The target is an HTH hxlR-type domain-containing protein from unclassified Theionarchaea, possibly a single domain of it.

Target sequence: MEDKDIREFHKVLGLTATVDILKSIEQGKGQYKDFLQIAGVAIINRRIRQLIDIRIIEHHFEREHKRREWYTLTKKGKRVVKAINRLEEAFQKE

Starting minibinder: MSLSEERAEAKEKLKAKGKELLEQDNPSKEFRREILRDVEEILKENLGFTEEQKREVRGYIEEAKRALRKDEGATDKVAAAAVVLVEVLESQ

Modelled complex:
């Protein structure tokens, strides 16, 4: 069970736009319009679905007066992004 | 007007409306419906669209219509329909 989840995580992590979407959310740019600056609609929609399925992000929408949607990192997602940042820092420092 | 010019005009119209939609704090149902109508009308003009492209864009339109009926998450779905047609118009 966990091995299948880890394989899916590794797969999704390596796909186009994944890390950029996660960093966008971390930087407070968690709306669909922010993601459209990263890649085309089909790619963005697929990545959002994949990231929700592996519980790294979650979807929110405002119910009254404002019809806005946004995405946030889950607790797991925050840990993953922090690890990604450390991994990238380690690669770049030298 | 040439095909290239017609595609450019359609593209700029959709980009302008899509930008306005996504910048608004609480876009009206009427404005969102207007954008979907524009997407449908441009698609019907058949400005060099393949059957696959038409099918793809129609899928986004239908999803946006469903979201509007529910009044749930419709703004992003309408924006997606407009932007996907812009992407098609930008391709050769």
């Amino acid at each position: 069970m966990e091995d299948k989840d880890i394989r899916e995580f590794h797969k999704v992590l390596g796909l186009t736009a994944t890390v950029d979407i996660l960093k966008s959310i971390e930087q407070g740019k968690g709306q669909y319009k922010d993601f459209l600056q990263i890649a085309g609609v089909a790619i963005i929609n697929r990545r959002i679905r994949q990231l929700i399925d592996i519980r790294i992000i979650e979807h929110h929408f405002e119910r009254e007066h404002k019809r806005r949607e946004w995405y946030t990192l889950t607790k797991k997602g925050k840990r993953v992004v922090k690890a990604i940042n450390r991994l990238e820092e380690a690669f770049q420092k030298e | 007007m040439s095909l290239s010019e017609e595609r450019a005009e359609a593209k700029e119209k959709l980009k302008a409306k899509g930008k306005e939609l996504l910048e608004q704090d609480n876009p009206s149902k009427e404005f969102r419906r207007e954008i979907l109508r524009d997407v449908e009308e441009i698609l019907k003009e058949n400005l060099g669209f393949t059957e696959e492209q038409k099918r793809e864009v129609r899928g986004y339109i239908e999803e946006a219509k469903r979201a509007l009926r529910k009044d749930e998450g419709a703004t992003d779905k309408v924006a997606a329909a407009a932007v996907v047609l812009v992407e098609v118009l930008e391709s050769q």

Every structure and binding effect described here is a computer prediction, not a measurement.

## Candidate 1: E87->R

The replacement E87->R, in the binder's fourth helix, scores far below the starting design, our initial baseline. E87 rests against the target's G40 and hydrogen-bonds to the backbone of V41. With arginine, the model cannot place the binder reliably. A carboxylate can accept a hydrogen bond from a backbone NH and arginine's side chain cannot, which may explain the drop.

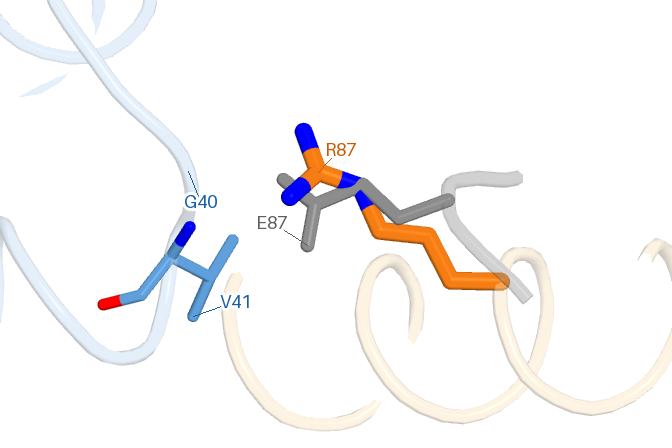
E87->R beside target G40 and V41, with the old side chain in gray, the new one in orange and target residues in blue. These views use one predicted model apiece and draw its polar contacts as dashes; a bond that most other predictions lack is treated as absent in the text.

## Candidate 2: D76->F

D76->F, also in helix 4, lands far below the baseline. D76 lies against the target's Y32 and E69, close to the latter's negative charge. Phenylalanine removes that like-charge pairing but leaves the binding pose uncertain, perhaps because the ring is too bulky here.

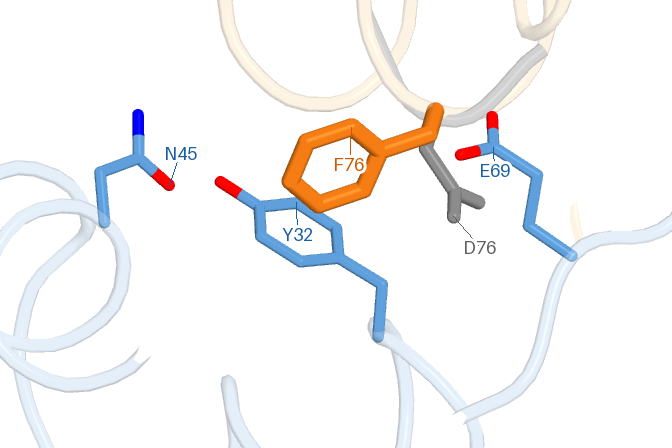
D76->F laid onto the earlier design's pose, with target Y32, N45 and E69.

## Candidate 3: D76->N

With D76->N, the design scores below the baseline. Asparagine is a neutral side chain of about aspartate's size. It keeps both target neighbors, Y32 and E69, and hydrogen-bonds to E69 through its side chain and backbone. These contacts look favorable and do not explain the loss.

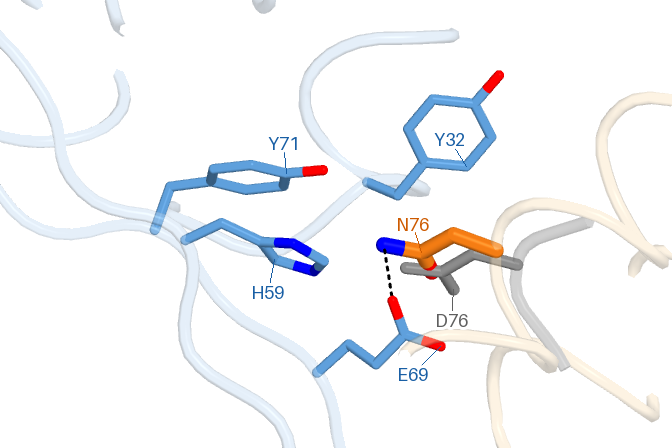
D76->N with target Y32, H59, E69 and Y71.

## Candidate 4: G73->P

G73->P, in the loop leading into helix 4, scores far below the baseline. The glycine only grazes the target's E69, and the proline version has no dependable pose. Proline sharply restricts the backbone, which the loop may not accommodate in this design.

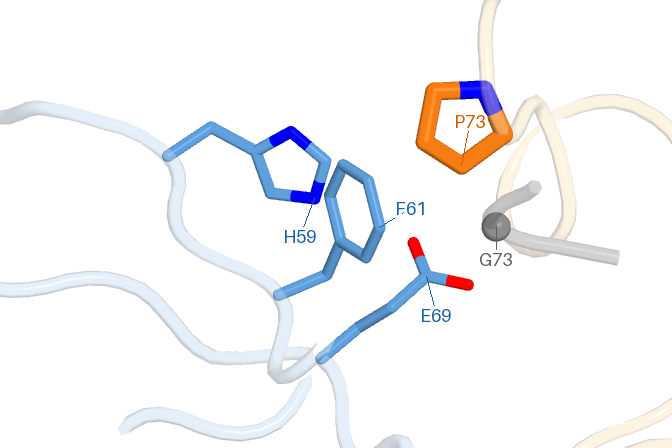
G73->P with target H59, F61 and E69.

## Candidate 5: V86->A

V86->A scores above the baseline and is carried forward. Neither side chain at this helix 4 position makes lasting contact with the target. Alanine favors helices more than valine does, so the benefit may arise within the binder, right beside E87.

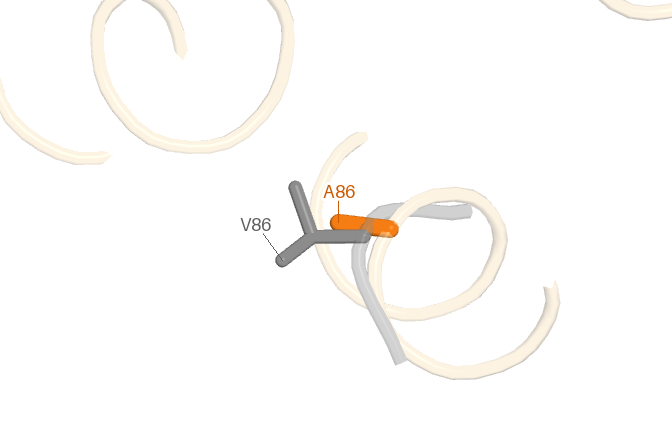
V86->A, with no target residue close enough to be drawn.

## Candidate 6: G73->P

On the baseline containing A86, G73->P comes in far below. Proline now sits against the target's F61 and E69, and the binder's A74 gains a backbone hydrogen bond to E69. However, A80 in helix 4 loses the target's Y32, so the loop's new contacts may come at the helix's expense.

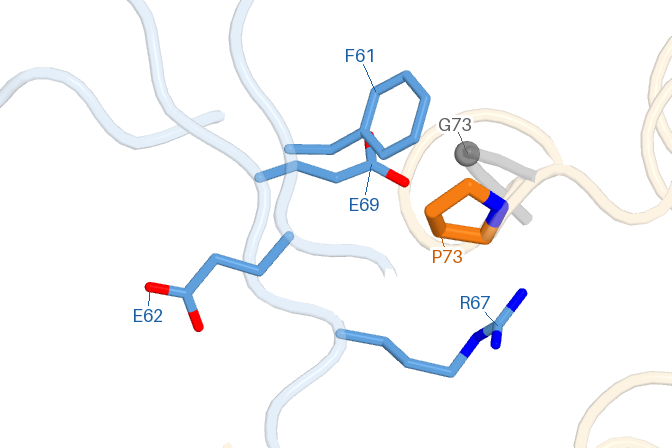
G73->P with target F61, E62, R67 and E69.

## Candidate 7: V84->F

The replacement V84->F lifts the score above the baseline, and this candidate takes its place. Both side chains contact the target's V41 from helix 4, but the ring offers more hydrophobic surface. The binder's L22 also picks up the target's Y32, hinting that the two proteins settle together a little differently.

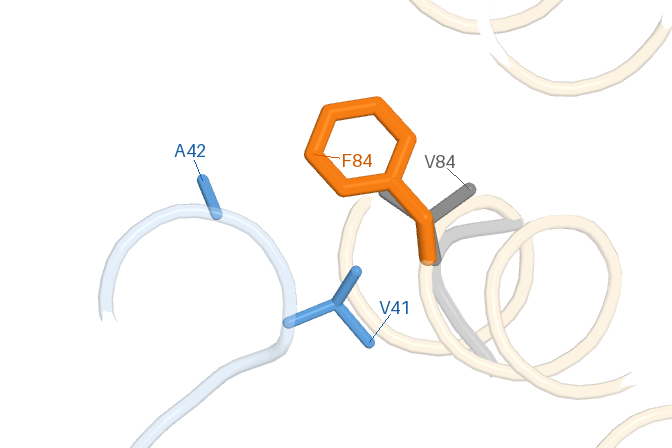
V84->F with target V41 and A42.

## Candidate 8: L22->M

L22->M, in helix 1, scores level with the baseline and is not kept. Leucine touches the target's Y32 and K33, while the more flexible methionine touches K33 and L36. Trading one hydrophobic neighbor for another appears to be an even exchange.

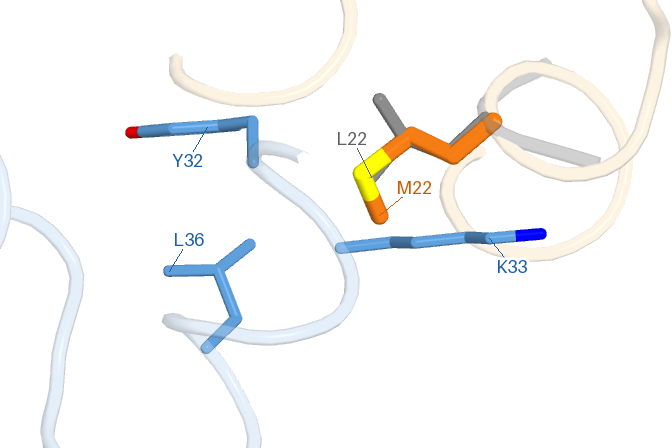
L22->M with target Y32, K33 and L36.

## Candidate 9: F84->I

F84->I drops the design far below the baseline. Isoleucine still meets the target's V41, so the contact partner alone does not explain the difference. Like the original valine, it is smaller than phenylalanine and branches close to the backbone, suggesting that size or shape matters here beyond hydrophobicity.

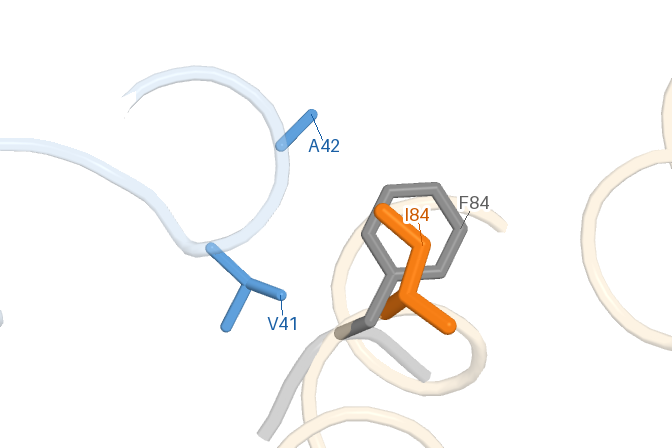
F84->I with target V41 and A42.

## Candidate 10: V83->L

The score for V83->L about matches the baseline, so valine stays. V83 sits against the target's V41 from helix 4, whereas leucine only brushes L36 and V41. Meanwhile the binder's F84 gains the target's A42, which may offset the looser contact.

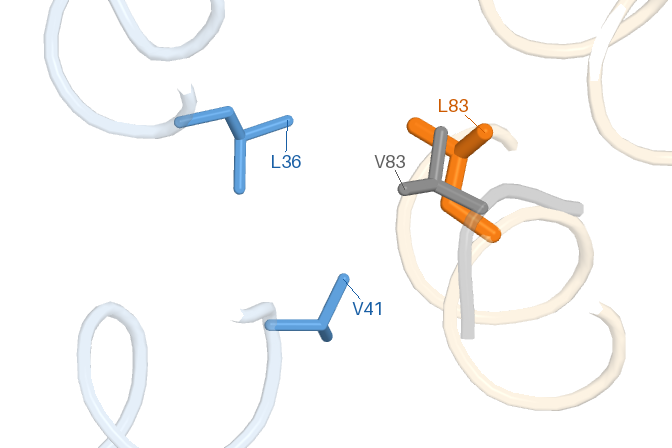
V83->L with target L36 and V41.

## Candidate 11: G73->P

With both A86 and F84 in place, G73->P scores above the baseline and is adopted. Where glycine scarcely reached the target's E69, proline nestles against H59, F61 and E69 on the target's strands, and A80 keeps its contact with Y32. The only sequence difference from candidate 6 is F84. It may seat the binder so that proline can meet these aromatic rings without disturbing helix 4.

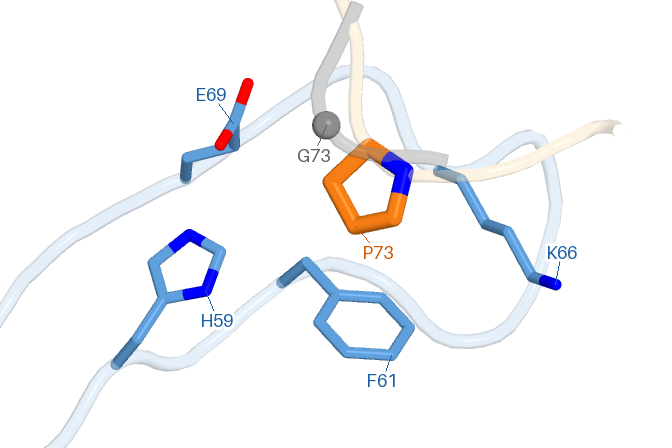
G73->P with target H59, F61, K66 and E69.

## Candidate 12: D76->N

On this baseline, D76->N leaves the score about even and is set aside. Aspartate now already makes a backbone hydrogen bond to the target's E69. Asparagine preserves that bond and the contacts with Y32 and E69, and adds a side-chain hydrogen bond to E69. The binder's D71 also gains a salt bridge to the target's R67. Since none of this helps overall, the like charges at D76 and E69 seem to cost little.

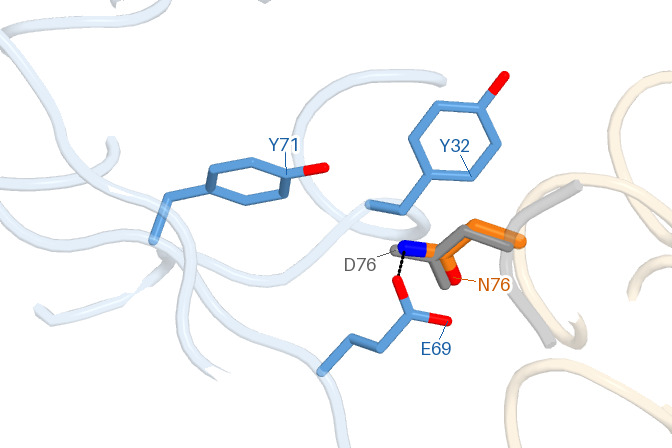
D76->N with target Y32, E69 and Y71.

## Candidate 13: E23->D

E23->D, in helix 1, scores on a par with the baseline, which stands. Glutamate makes only glancing contact with the target's K33, while the shorter aspartate forms a salt bridge with it. Water competes for surface charges, which may be why the pairing adds so little.

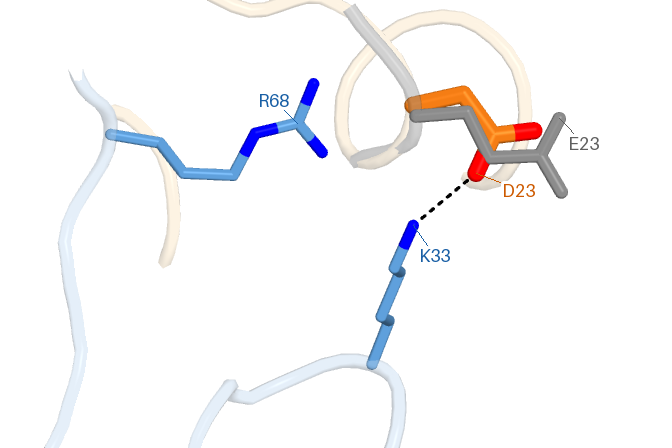
E23->D with target K33 and R68.

## Candidate 14: D76->Y

D76->Y falls below the baseline. Tyrosine retains the target's Y32 and E69, hydrogen-bonds to their backbones and reaches Y71, though aspartate's backbone hydrogen bond to E69 is gone. The binder's D25 also gains a salt bridge with the target's K66. Despite the added contacts, this result and the phenylalanine one suggest that a large ring fits poorly here.

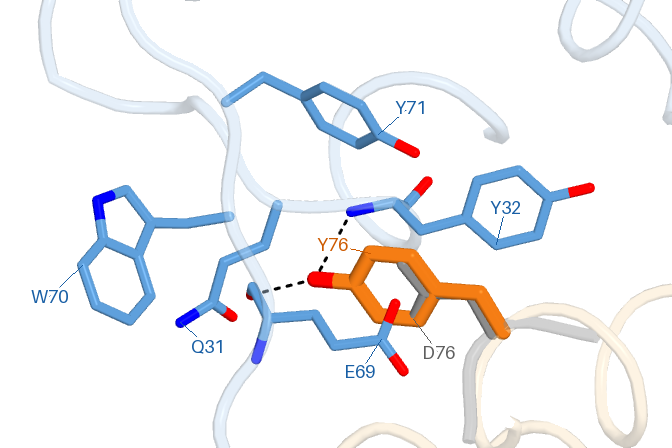
D76->Y with target Q31, Y32, E69, W70 and Y71.

## Candidate 15: E87->F

E87->F puts the score far below the baseline. Glutamate lies against the target's G40 and V41 and hydrogen-bonds to the V41 backbone. Phenylalanine cannot make that bond and hardly reaches V41. The binder's Y60, in helix 3, also loses V41, and V83 loses the target's L36, so E87 seems to help position its neighbors.

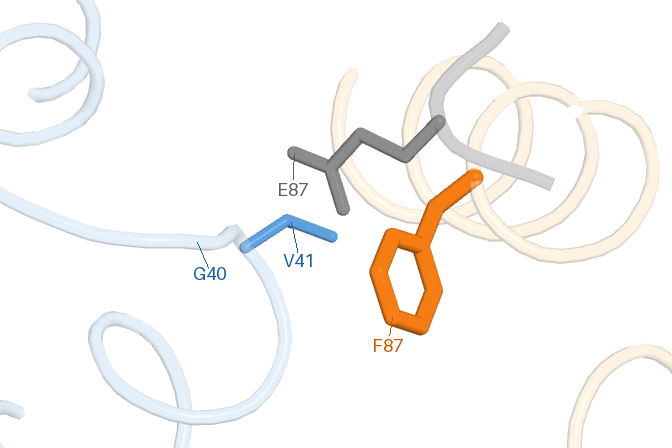
E87->F with target G40 and V41.

## Candidate 16: L22->M

Now that the baseline carries P73, L22->M scores far below it. Leucine contacts the target's Y32 and K33, while the methionine design yields no trustworthy pose to compare. Only P73 separates this sequence from candidate 8, so the proline may leave less room for adjustment around Y32.

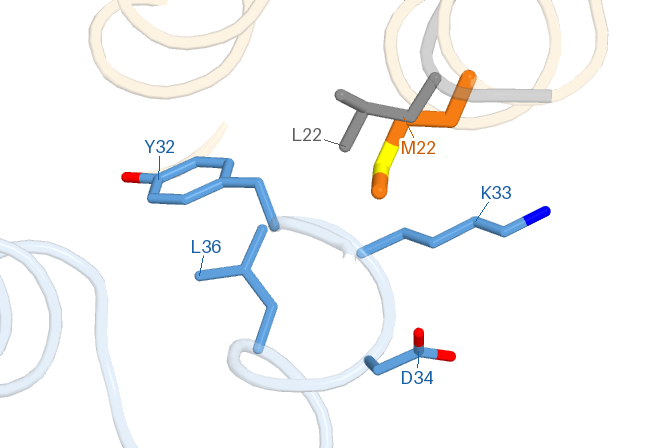
L22->M laid onto the earlier design's pose, with target Y32, K33, D34 and L36.

## Candidate 17: E87->Y

E87->Y scores far below the baseline, which is retained. Tyrosine touches the target's V41 but gives up G40 and the hydrogen bond to the V41 backbone. The binder's Y60 and F84 both lose V41, and V83 loses L36. New polar contacts form, from binder Y60 to target N45, E63 to R49 and A74 to E69, but they apparently cannot make up for the disrupted hydrophobic cluster.

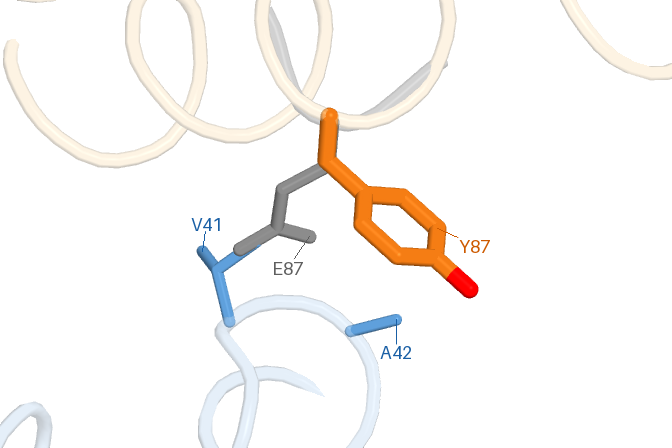
E87->Y with target V41 and A42, the old binder laid onto the new pose.

## What this target wants

The best design is candidate 11, which combines G73->P/V84->F/V86->A. It scores far above the starting design and has a confidently predicted interface.

Final sequence: MSLSEERAEAKEKLKAKGKELLEQDNPSKEFRREILRDVEEILKENLGFTEEQKREVRGYIEEAKRALRKDEPATDKVAAAAVFLAEVLESQ

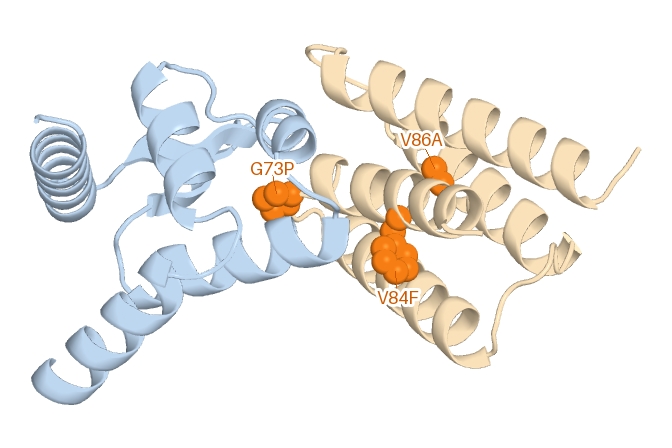
The final complex, with the target in pale blue, the binder in pale orange and side chains that differ from the start as orange spheres.

The predictions favor a hydrophobic cluster around the target's V41, formed by the binder's Y60, V83 and F84. Position 84 does best with phenylalanine, while 83 accepts valine or leucine. Beside them, glutamate at 87 hydrogen-bonds to the V41 backbone, and arginine, phenylalanine and tyrosine all score far below it. Alanine is preferred to valine at 86, apparently for indirect reasons.

Around the target's Y32 sit the binder's L22, D76 and A80. Leucine is the safer choice at 22. Position 76 favors a small polar side chain, with asparagine at best matching aspartate, and aromatic rings are best avoided there. On the target's strands, binder T75 and D76 make backbone hydrogen bonds to E69, and proline at 73 covers H59 and F61, though it helps only once F84 is present.

Extra surface salt bridges bring no evident gain in predicted binding. The models favor keeping the E87 hydrogen bond and the contacts around target V41 and Y32 intact, and judging each replacement in the design that will carry it.